# Side-chain substitutions in a minibinder for a lipoyl-binding domain

The target is a lipoyl-binding domain-containing protein from flowering plants (Mesangiospermae): MGTSLIPSSSKLSRNPNSFPPLHRNKPLIQAKIREIFMPALSSTMTEGKIVSWVKSEGDKLSKGESVVVVESDKADMDVETFYDDYLAAIMVDEGGVAAVGSAIAFLAETEEIS

The starting design is an 81-residue minibinder: RPRMRMMNMELTPKEAEEFIEDLIKRAKSSNTPIFVRIDPNGEIQILIIEYTDEGEVYIHTIMLRKEGDKIIANIYIIPKQ

This is the structural model for those sequences.
């Protein structure tokens, strides 16, 4: 082998197909969009119910805050965000029912998208 | 009221394979049941039921969906706290 002198041009570990498409997707300040899906809370659950929305559209969310309460077999459960986000859109109103795996809300990394 | 943490991960197909393999390894080592369901939409749902020393049951719901050349994993877990 013996080719340990690889320079910073290091094979340009970024080939054209892997050049950061993130920069293409949106301006440098554009946020990721994340979805909250109705979770499966049991092996037989096919749909769930929105008990209440703790936050409103446009609200800032801090990591660990509750966003929505969903109904489970055992108890109502708070869904907490793992990210500092904004609640961009609610797709299923309080009292509504959504299929497991369907989007119930959209979160945005920056307020600009909400 | 109990709380559930939601996370999103973008994975390559290879990373998704490794993630699933790791889940299976952990489940085997703890003798934890795993349920797999494929929805009519082609989305894969993995439900892992873990028991604690006190007999508590934790549910981890992972939903995998292909979007273009990436795999989106939505992970819901009930923190011990």
């Amino acid at each position: 082998m013996g080719t340990s002198l690889i320079p910073s041009s290091s094979k340009l570990s970024r080939n054209p197909n892997s050049f950061p498409p993130l920069h293409r997707n949106k301006p440098l300040i554009q946020a990721k969009i994340r979805e909250i899906f109705m979770p499966a809370l049991s092996s037989t659950m096919t749909e769930g119910k929105i008990v209440s929305w703790v936050k409103s559209e446009g609200d800032k969310l801090s990591k660990g805050e509750s966003v929505v309460v969903v109904e489970s077999d055992k108890a109502d459960m708070d869904v907490e965000t793992f990210y500092d986000d904004y609640l961009a859109a609610i797709m299923v109103d309080e009292g509504g029912v959504a299929a497991v795996g369907s989007a119930i809300a959209f979160l945005a990394e920056t307020e600009e998208i909400s | 009221r109990p709380r559930m943490r939601m996370m999103n991960m973008e994975l390559t197909p290879k990373e998704a394979e490794e993630f699933i393999e790791d889940l299976i390894k952990r489940a085997k080592s703890s003798n934890t049941p795993i349920f797999v369901r494929i929805d009519p939409n082609g989305e894969i749902q993995i439900l892992i039921i873990e028991y604690t020393d006190e007999g508590e049951v934790y549910i981890h719901t992972i939903m995998l969906r292909k979007e273009g050349d990436k795999i989106i994993a939505n992970i819901y877990i009930i923190p011990k706290q």

All structures and binding effects here are computed, not measured.

The binder's first strand pairs with the target backbone at Asp78, Glu80 and Phe82, while binder Arg1 and Arg3 form salt bridges to Asp78 and Glu80. The rest of the binder's sheet covers the target from Glu35 to Met45, including hydrophobic Phe37 and Pro39 and a polar loop around Ser43. Each mutant is built on the working design, the best sequence so far.

## M9R

If the binder takes on M9R, its engagement with the target will likely be preserved. Neither methionine nor arginine makes a lasting target contact here, although the pose shifts. The starting sequence remains the working design.

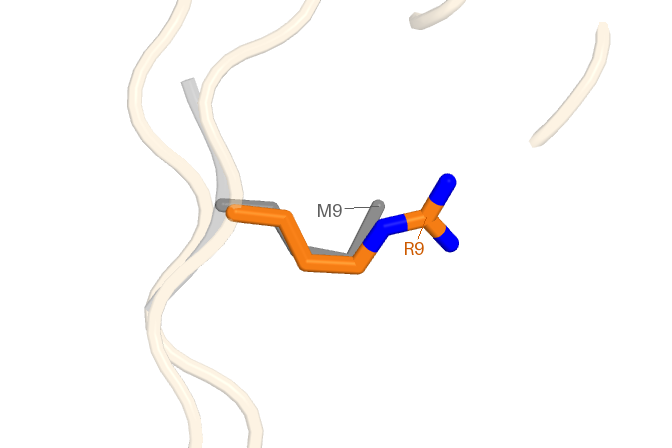
M9R, with the old side chain gray and the new one orange; target residues, blue in other close-ups, are too distant to be drawn. In every panel, a dashed line is a polar contact in that particular model; the description keeps to bonds found in a majority of the models.

## N8Q, E43V and Y76F

I'd call N8Q with E43V and Y76F a big winner for predicted binding. Binder Gln8 keeps its contacts with target Arg34 and Tyr83 and adds a hydrogen bond to the Glu35 backbone, plausibly through its extra length. Val43, like the glutamate, only grazes target Gly101. Phe76 gives up tyrosine's hydrogen bond to the target Phe37 backbone but still rests on Pro39 and Val79. The credit cannot be divided, and all three carry forward.

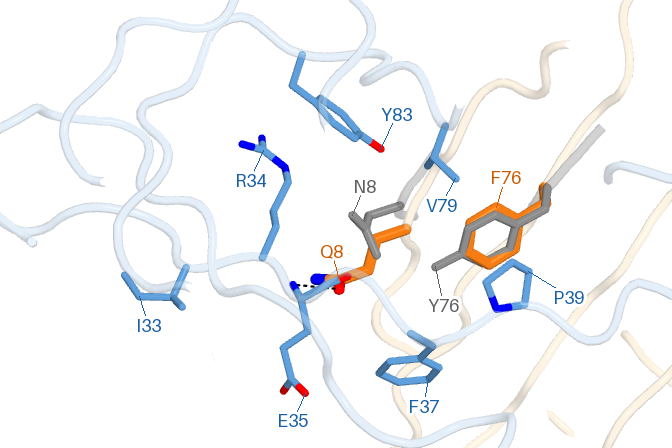
Y76F and N8Q, with target Arg34, Glu35, Phe37, Pro39, Val79 and Tyr83.

## R5I

When R5I enters the working design, predicted binding improves. Both side chains lie against target Phe82, but β-branched isoleucine probably suits a strand and this nonpolar contact better. Ile5 is kept.

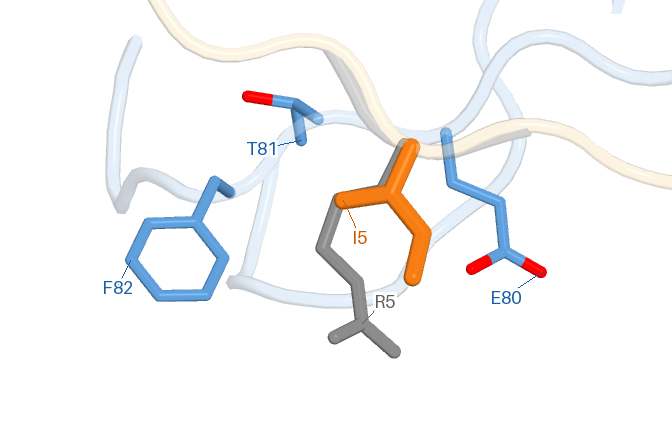
R5I beside target Glu80, Thr81 and Phe82.

## L47Q, I72L and I78L

Per the model, combining L47Q, I72L and I78L probably impairs recognition of the target. Binder Leu47 sits against target Ser42, whereas Gln47 only brushes Ala40 and Ser43 in a shifted pose. Leu72 and Leu78 retain contact with target Phe37 and Met77, respectively. I suspect the looser fit at position 47, though it is not tested alone. None is kept.

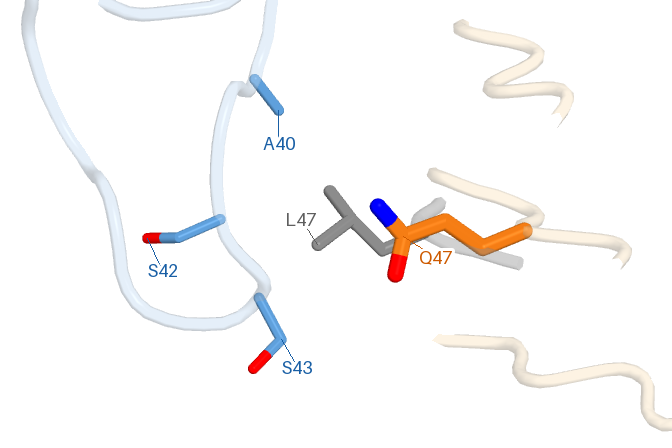
L47Q near target Ala40, Ser42 and Ser43.

## R1L

In our computational screen, R1L is predicted to weaken binding sharply. Binder Arg1 lies along target Val69 and Asp76 and pairs with Asp78; with leucine, no reliable pose emerges. Arginine's reach or its guanidinium group may be what matters, and it stays.

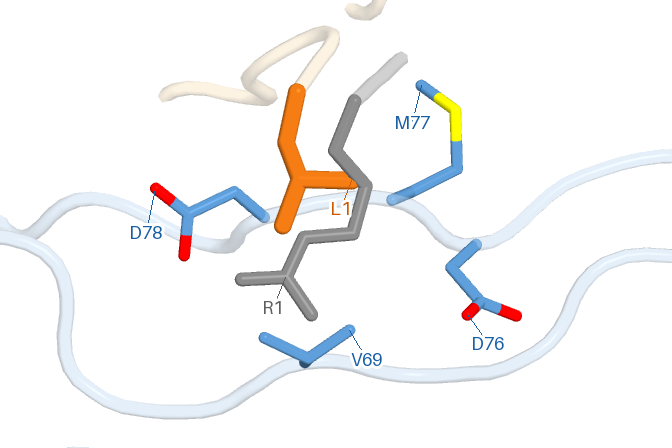
R1L with target Val69, Asp76, Met77 and Asp78.

## R37E

If the binder takes on R37E, its engagement will likely be impaired. Binder Arg37 donates hydrogen bonds to the backbone of target Ser43 and Met45. Glutamate cannot donate to those carbonyls, which may explain why it finds no stable contact and the pose moves. Arg37 stays.

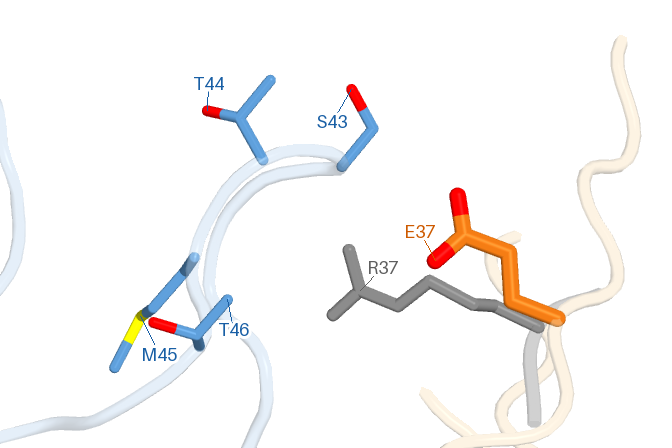
R37E beside target Ser43, Thr44, Met45 and Thr46.

## E67D

I'd call E67D neutral for predicted binding. Either acid sits near target Glu35, so shortening the side chain presumably leaves any repulsion in place. The working design keeps Glu67.

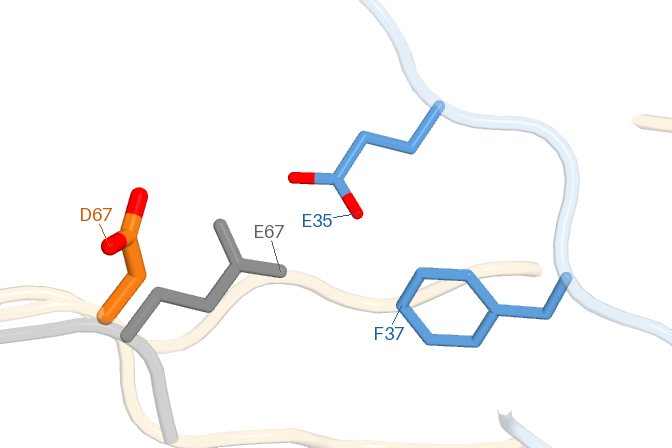
E67D with target Glu35 and Phe37.

## R3E

When R3E is introduced, predicted binding declines steeply. Binder Arg3 forms a salt bridge with target Glu80, and the mutant cannot be placed with confidence. An acid facing target Asp78 and Glu80 probably turns attraction into repulsion. Arg3 is retained.

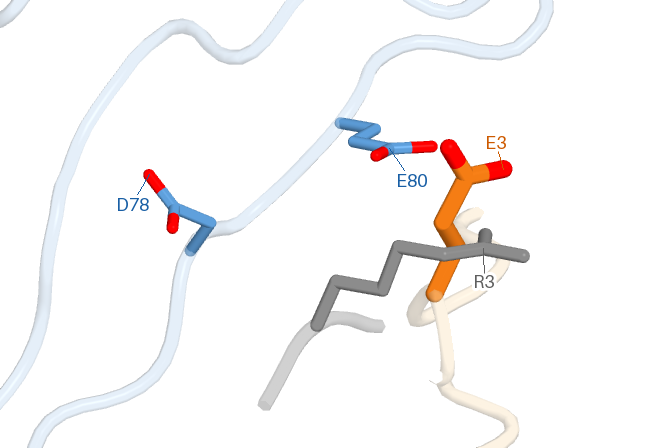
R3E laid onto the earlier design's pose, with target Asp78 and Glu80.

## Q45L and F76W

Per the model, Q45L with F76W probably impairs recognition severely. In the working design, Gln45 touches target Val100 and Phe76 rests on target Pro39; the mutant has no dependable pose. Tryptophan may be too bulky, or the polar glutamine may be missed. Both substitutions are dropped.

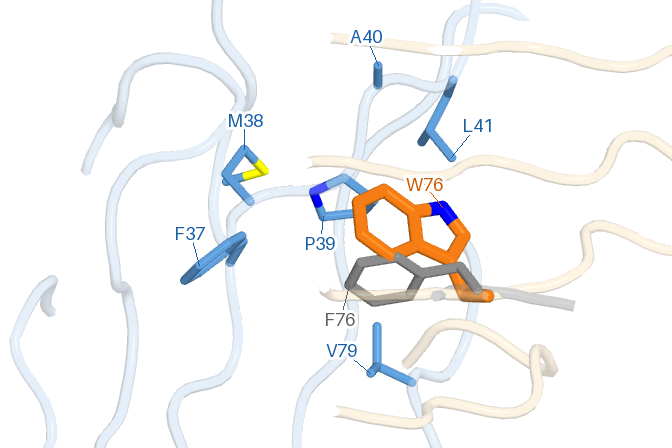
F76W laid onto the earlier design's pose, with target Phe37, Pro39, Leu41 and Val79.

## R1K, M4V and M7I

Together, R1K, M4V and M7I are predicted to weaken binding greatly. In a shifted pose, binder Lys1 touches target Asp78 but lacks arginine's salt bridge and its contacts with Val69 and Asp76. Val4 preserves the strand pairing yet no longer reaches target Pro39 and Leu41 as methionine does. Ile7 still meets target Phe82. The losses at positions 1 and 4 are both plausible causes, and the working design is unchanged.

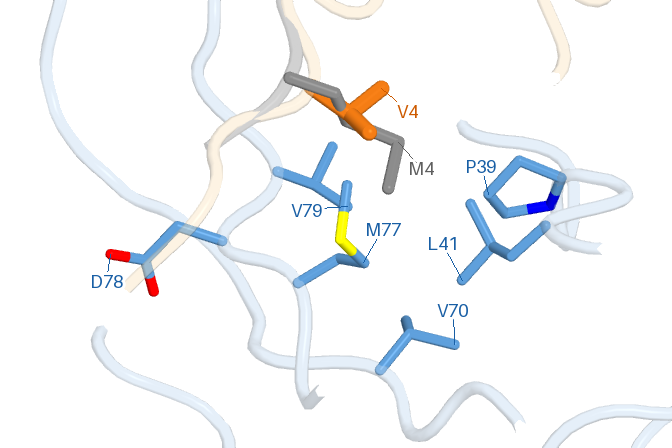
M4V among target Pro39, Leu41, Met77 and Val79.

## M6F

If the binder takes on M6F, its engagement will likely be enhanced. Binder Met6 contributes only backbone hydrogen bonds, to target Glu80 and Phe82. Phenylalanine keeps these and, as the pose adjusts, settles against target Glu35, Ile36, Tyr83 and Leu107. The ring seems to fill an underused, largely hydrophobic patch. Phe6 joins the working design.

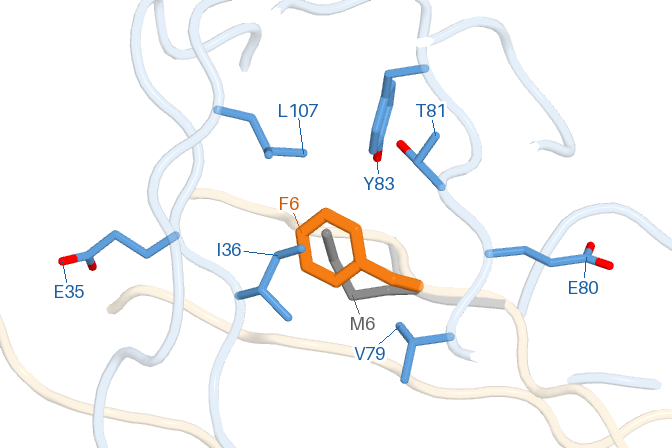
M6F, with the old binder laid onto the new pose, beside target Glu35, Ile36, Tyr83 and Leu107.

## E10S

I'd expect E10S to be neutral for binding. The pose moves, but neither glutamate nor serine engages the target consistently from here. The binder keeps Glu10.

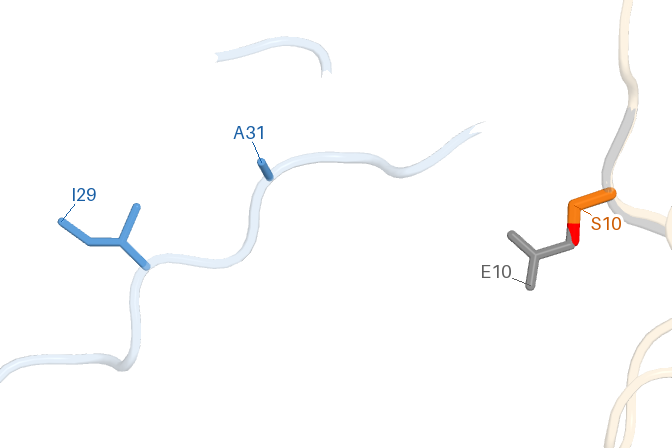
E10S with target Ile29 and Ala31.

## D39L

When D39L is introduced, modelled binding improves. Binder Asp39 hardly reaches target Val100, whereas leucine packs against it, probably a better partner for a nonpolar side chain. Binder Arg37 also gains packing with target Ser43 and Thr44, while Gln45 leaves target Val100. Leu39 carries forward.

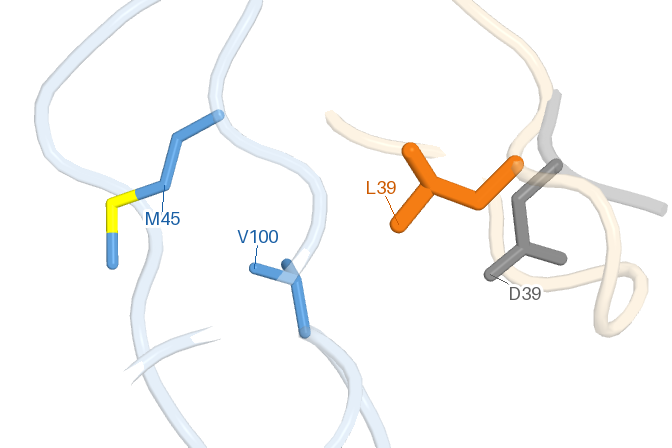
D39L with target Met45 and Val100.

## Q45R

Per the model, Q45R probably does great harm to recognition. Binder Gln45 now hydrogen-bonds to the backbone of target Ser42, and the arginine mutant yields no trustworthy pose. A longer, charged side chain may not fit against this loop. Gln45 stays.

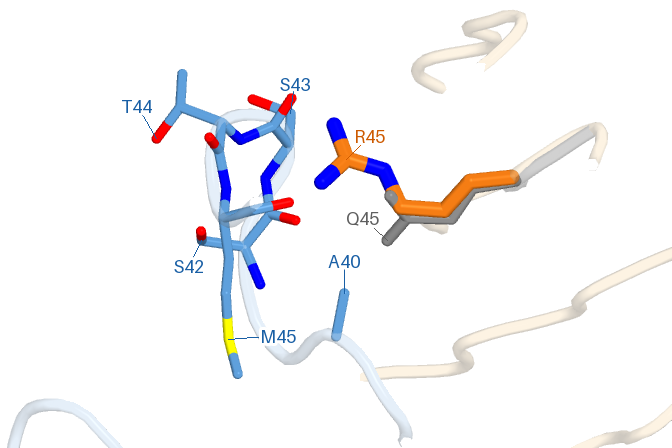
Q45R laid onto the earlier design's pose, with target Ala40, Ser42, Ser43 and Met45.

## F6D

In our screen, F6D is predicted to weaken binding drastically. Binder Phe6 nestles against target Arg34, Glu35, Ile36 and Tyr83; with aspartate, the binder's placement becomes uncertain. Losing the ring and pressing a charge against nonpolar surface are the likely costs. Phe6 remains.

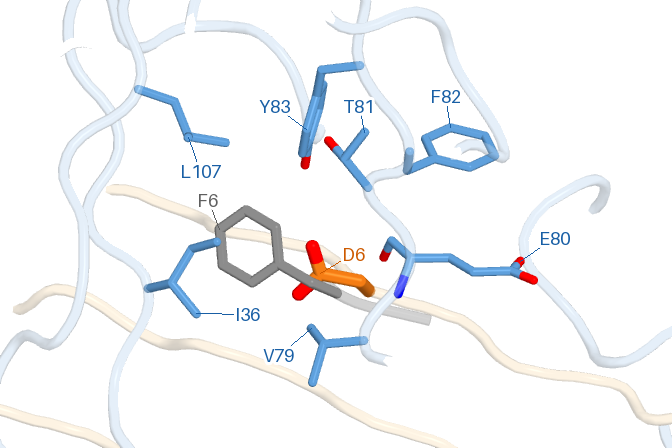
F6D laid onto the earlier design's pose, with target Ile36, Val79, Tyr83 and Leu107.

## N41D and F76L

If the binder takes on N41D and F76L, its engagement will likely be badly impaired. Binder Asn41 hydrogen-bonds to the target Val100 backbone, and Phe76 contacts target Ile36, Pro39 and Val79. Aspartate lacks the amide donor and leucine offers less surface, but with no reliable pose, either explanation is conjecture. Neither substitution is kept.

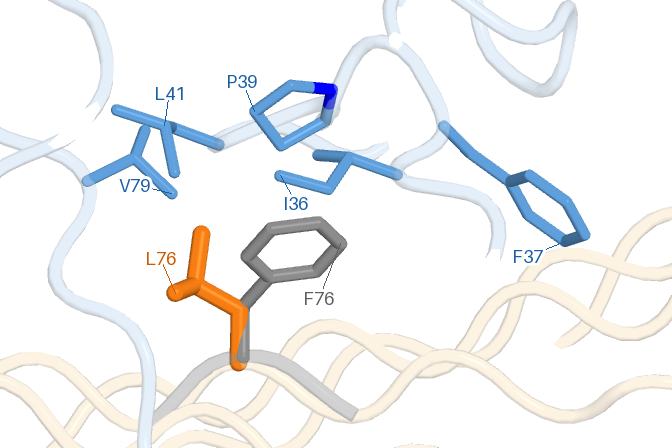
F76L laid onto the earlier design's pose, with target Ile36, Phe37, Pro39 and Val79.

## P2I

I'd call P2I a draw for predicted binding. Isoleucine has the backbone NH that proline lacks, and it adds a hydrogen bond to target Asp76. However, it loses contact with target Met77, and binder Arg1 loses its salt bridge, so the effects may cancel. That bridge alone thus seems unlikely to explain arginine's value at position 1. Pro2 stays.

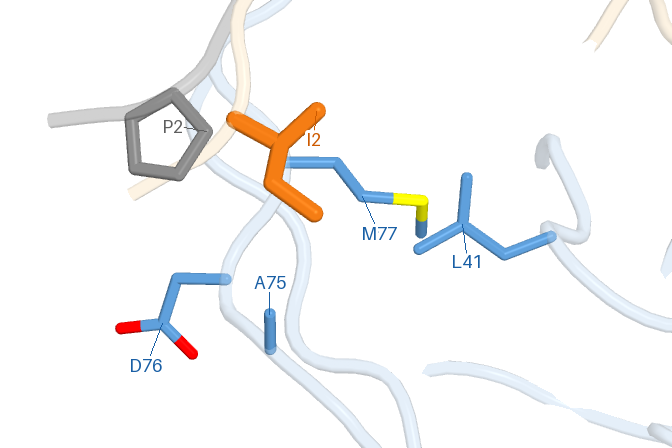
P2I with target Leu41, Ala75, Asp76 and Met77.

## F35E and R65K

When F35E and R65K are introduced, predicted binding improves. At binder position 35, glutamate hydrogen-bonds to target Ser43, which phenylalanine merely leans on. Lys65 reproduces arginine's contacts with the target: the salt bridge to Glu35, packing against Phe37 and a hydrogen bond to the Gly101 backbone. Elsewhere, binder Arg26 and Ile75 pick up target Pro21 and Pro20. The new bond to serine may help, but neither substitution is tested alone. Both are kept.

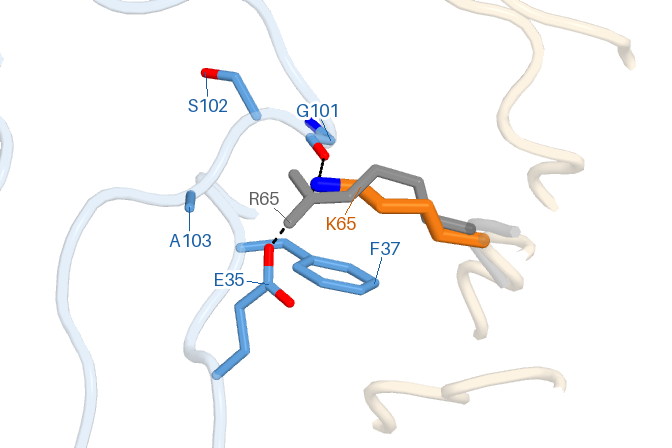
R65K with target Glu35, Phe37 and Gly101.

## The resulting design and what the target favors

The best design carries R5I, M6F, N8Q, F35E, D39L, E43V, R65K and Y76F. Its interface is modelled with confidence, and it is predicted to bind far better than the start.

Its sequence is: RPRMIFMQMELTPKEAEEFIEDLIKRAKSSNTPIEVRILPNGVIQILIIEYTDEGEVYIHTIMLKKEGDKIIANIFIIPKQ

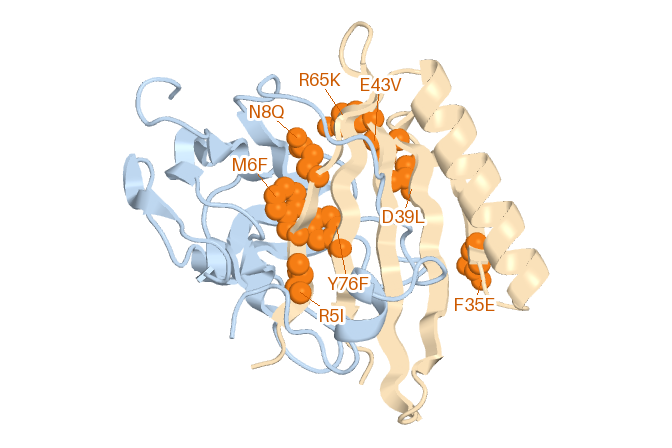
The whole final complex, with the target pale blue, the binder pale orange and side chains that differ from the start as orange spheres.

The predictions favor a binder strand paired with target Asp78 through Phe82, led by arginines at binder positions 1 and 3 beside the target's acids. Along that strand they favor hydrophobic side chains: isoleucine at 5 against target Phe82, an aromatic ring at 6 against Ile36 and Tyr83, and probably a long methionine at 4 reaching Pro39 and Leu41.

Across the binder's sheet, they favor a hydrogen-bond donor, Arg37, facing the backbone of the target's Ser43 loop, glutamine over arginine at 45, and nonpolar Leu39 against target Val100. Support for the binder's hydrogen-bonding Gln8, Glu35 and Asn41, hydrophobic Leu47 and Phe76, and positively charged Lys65 comes only from combined substitutions, so it is less certain.

The substitutions tried at binder positions 9, 10 and 67 make little predicted difference. What the predictions discourage is placing acids at 3, 6 or 37, replacing Arg1, and, more tentatively, making the side chain at 76 much larger or smaller than phenylalanine.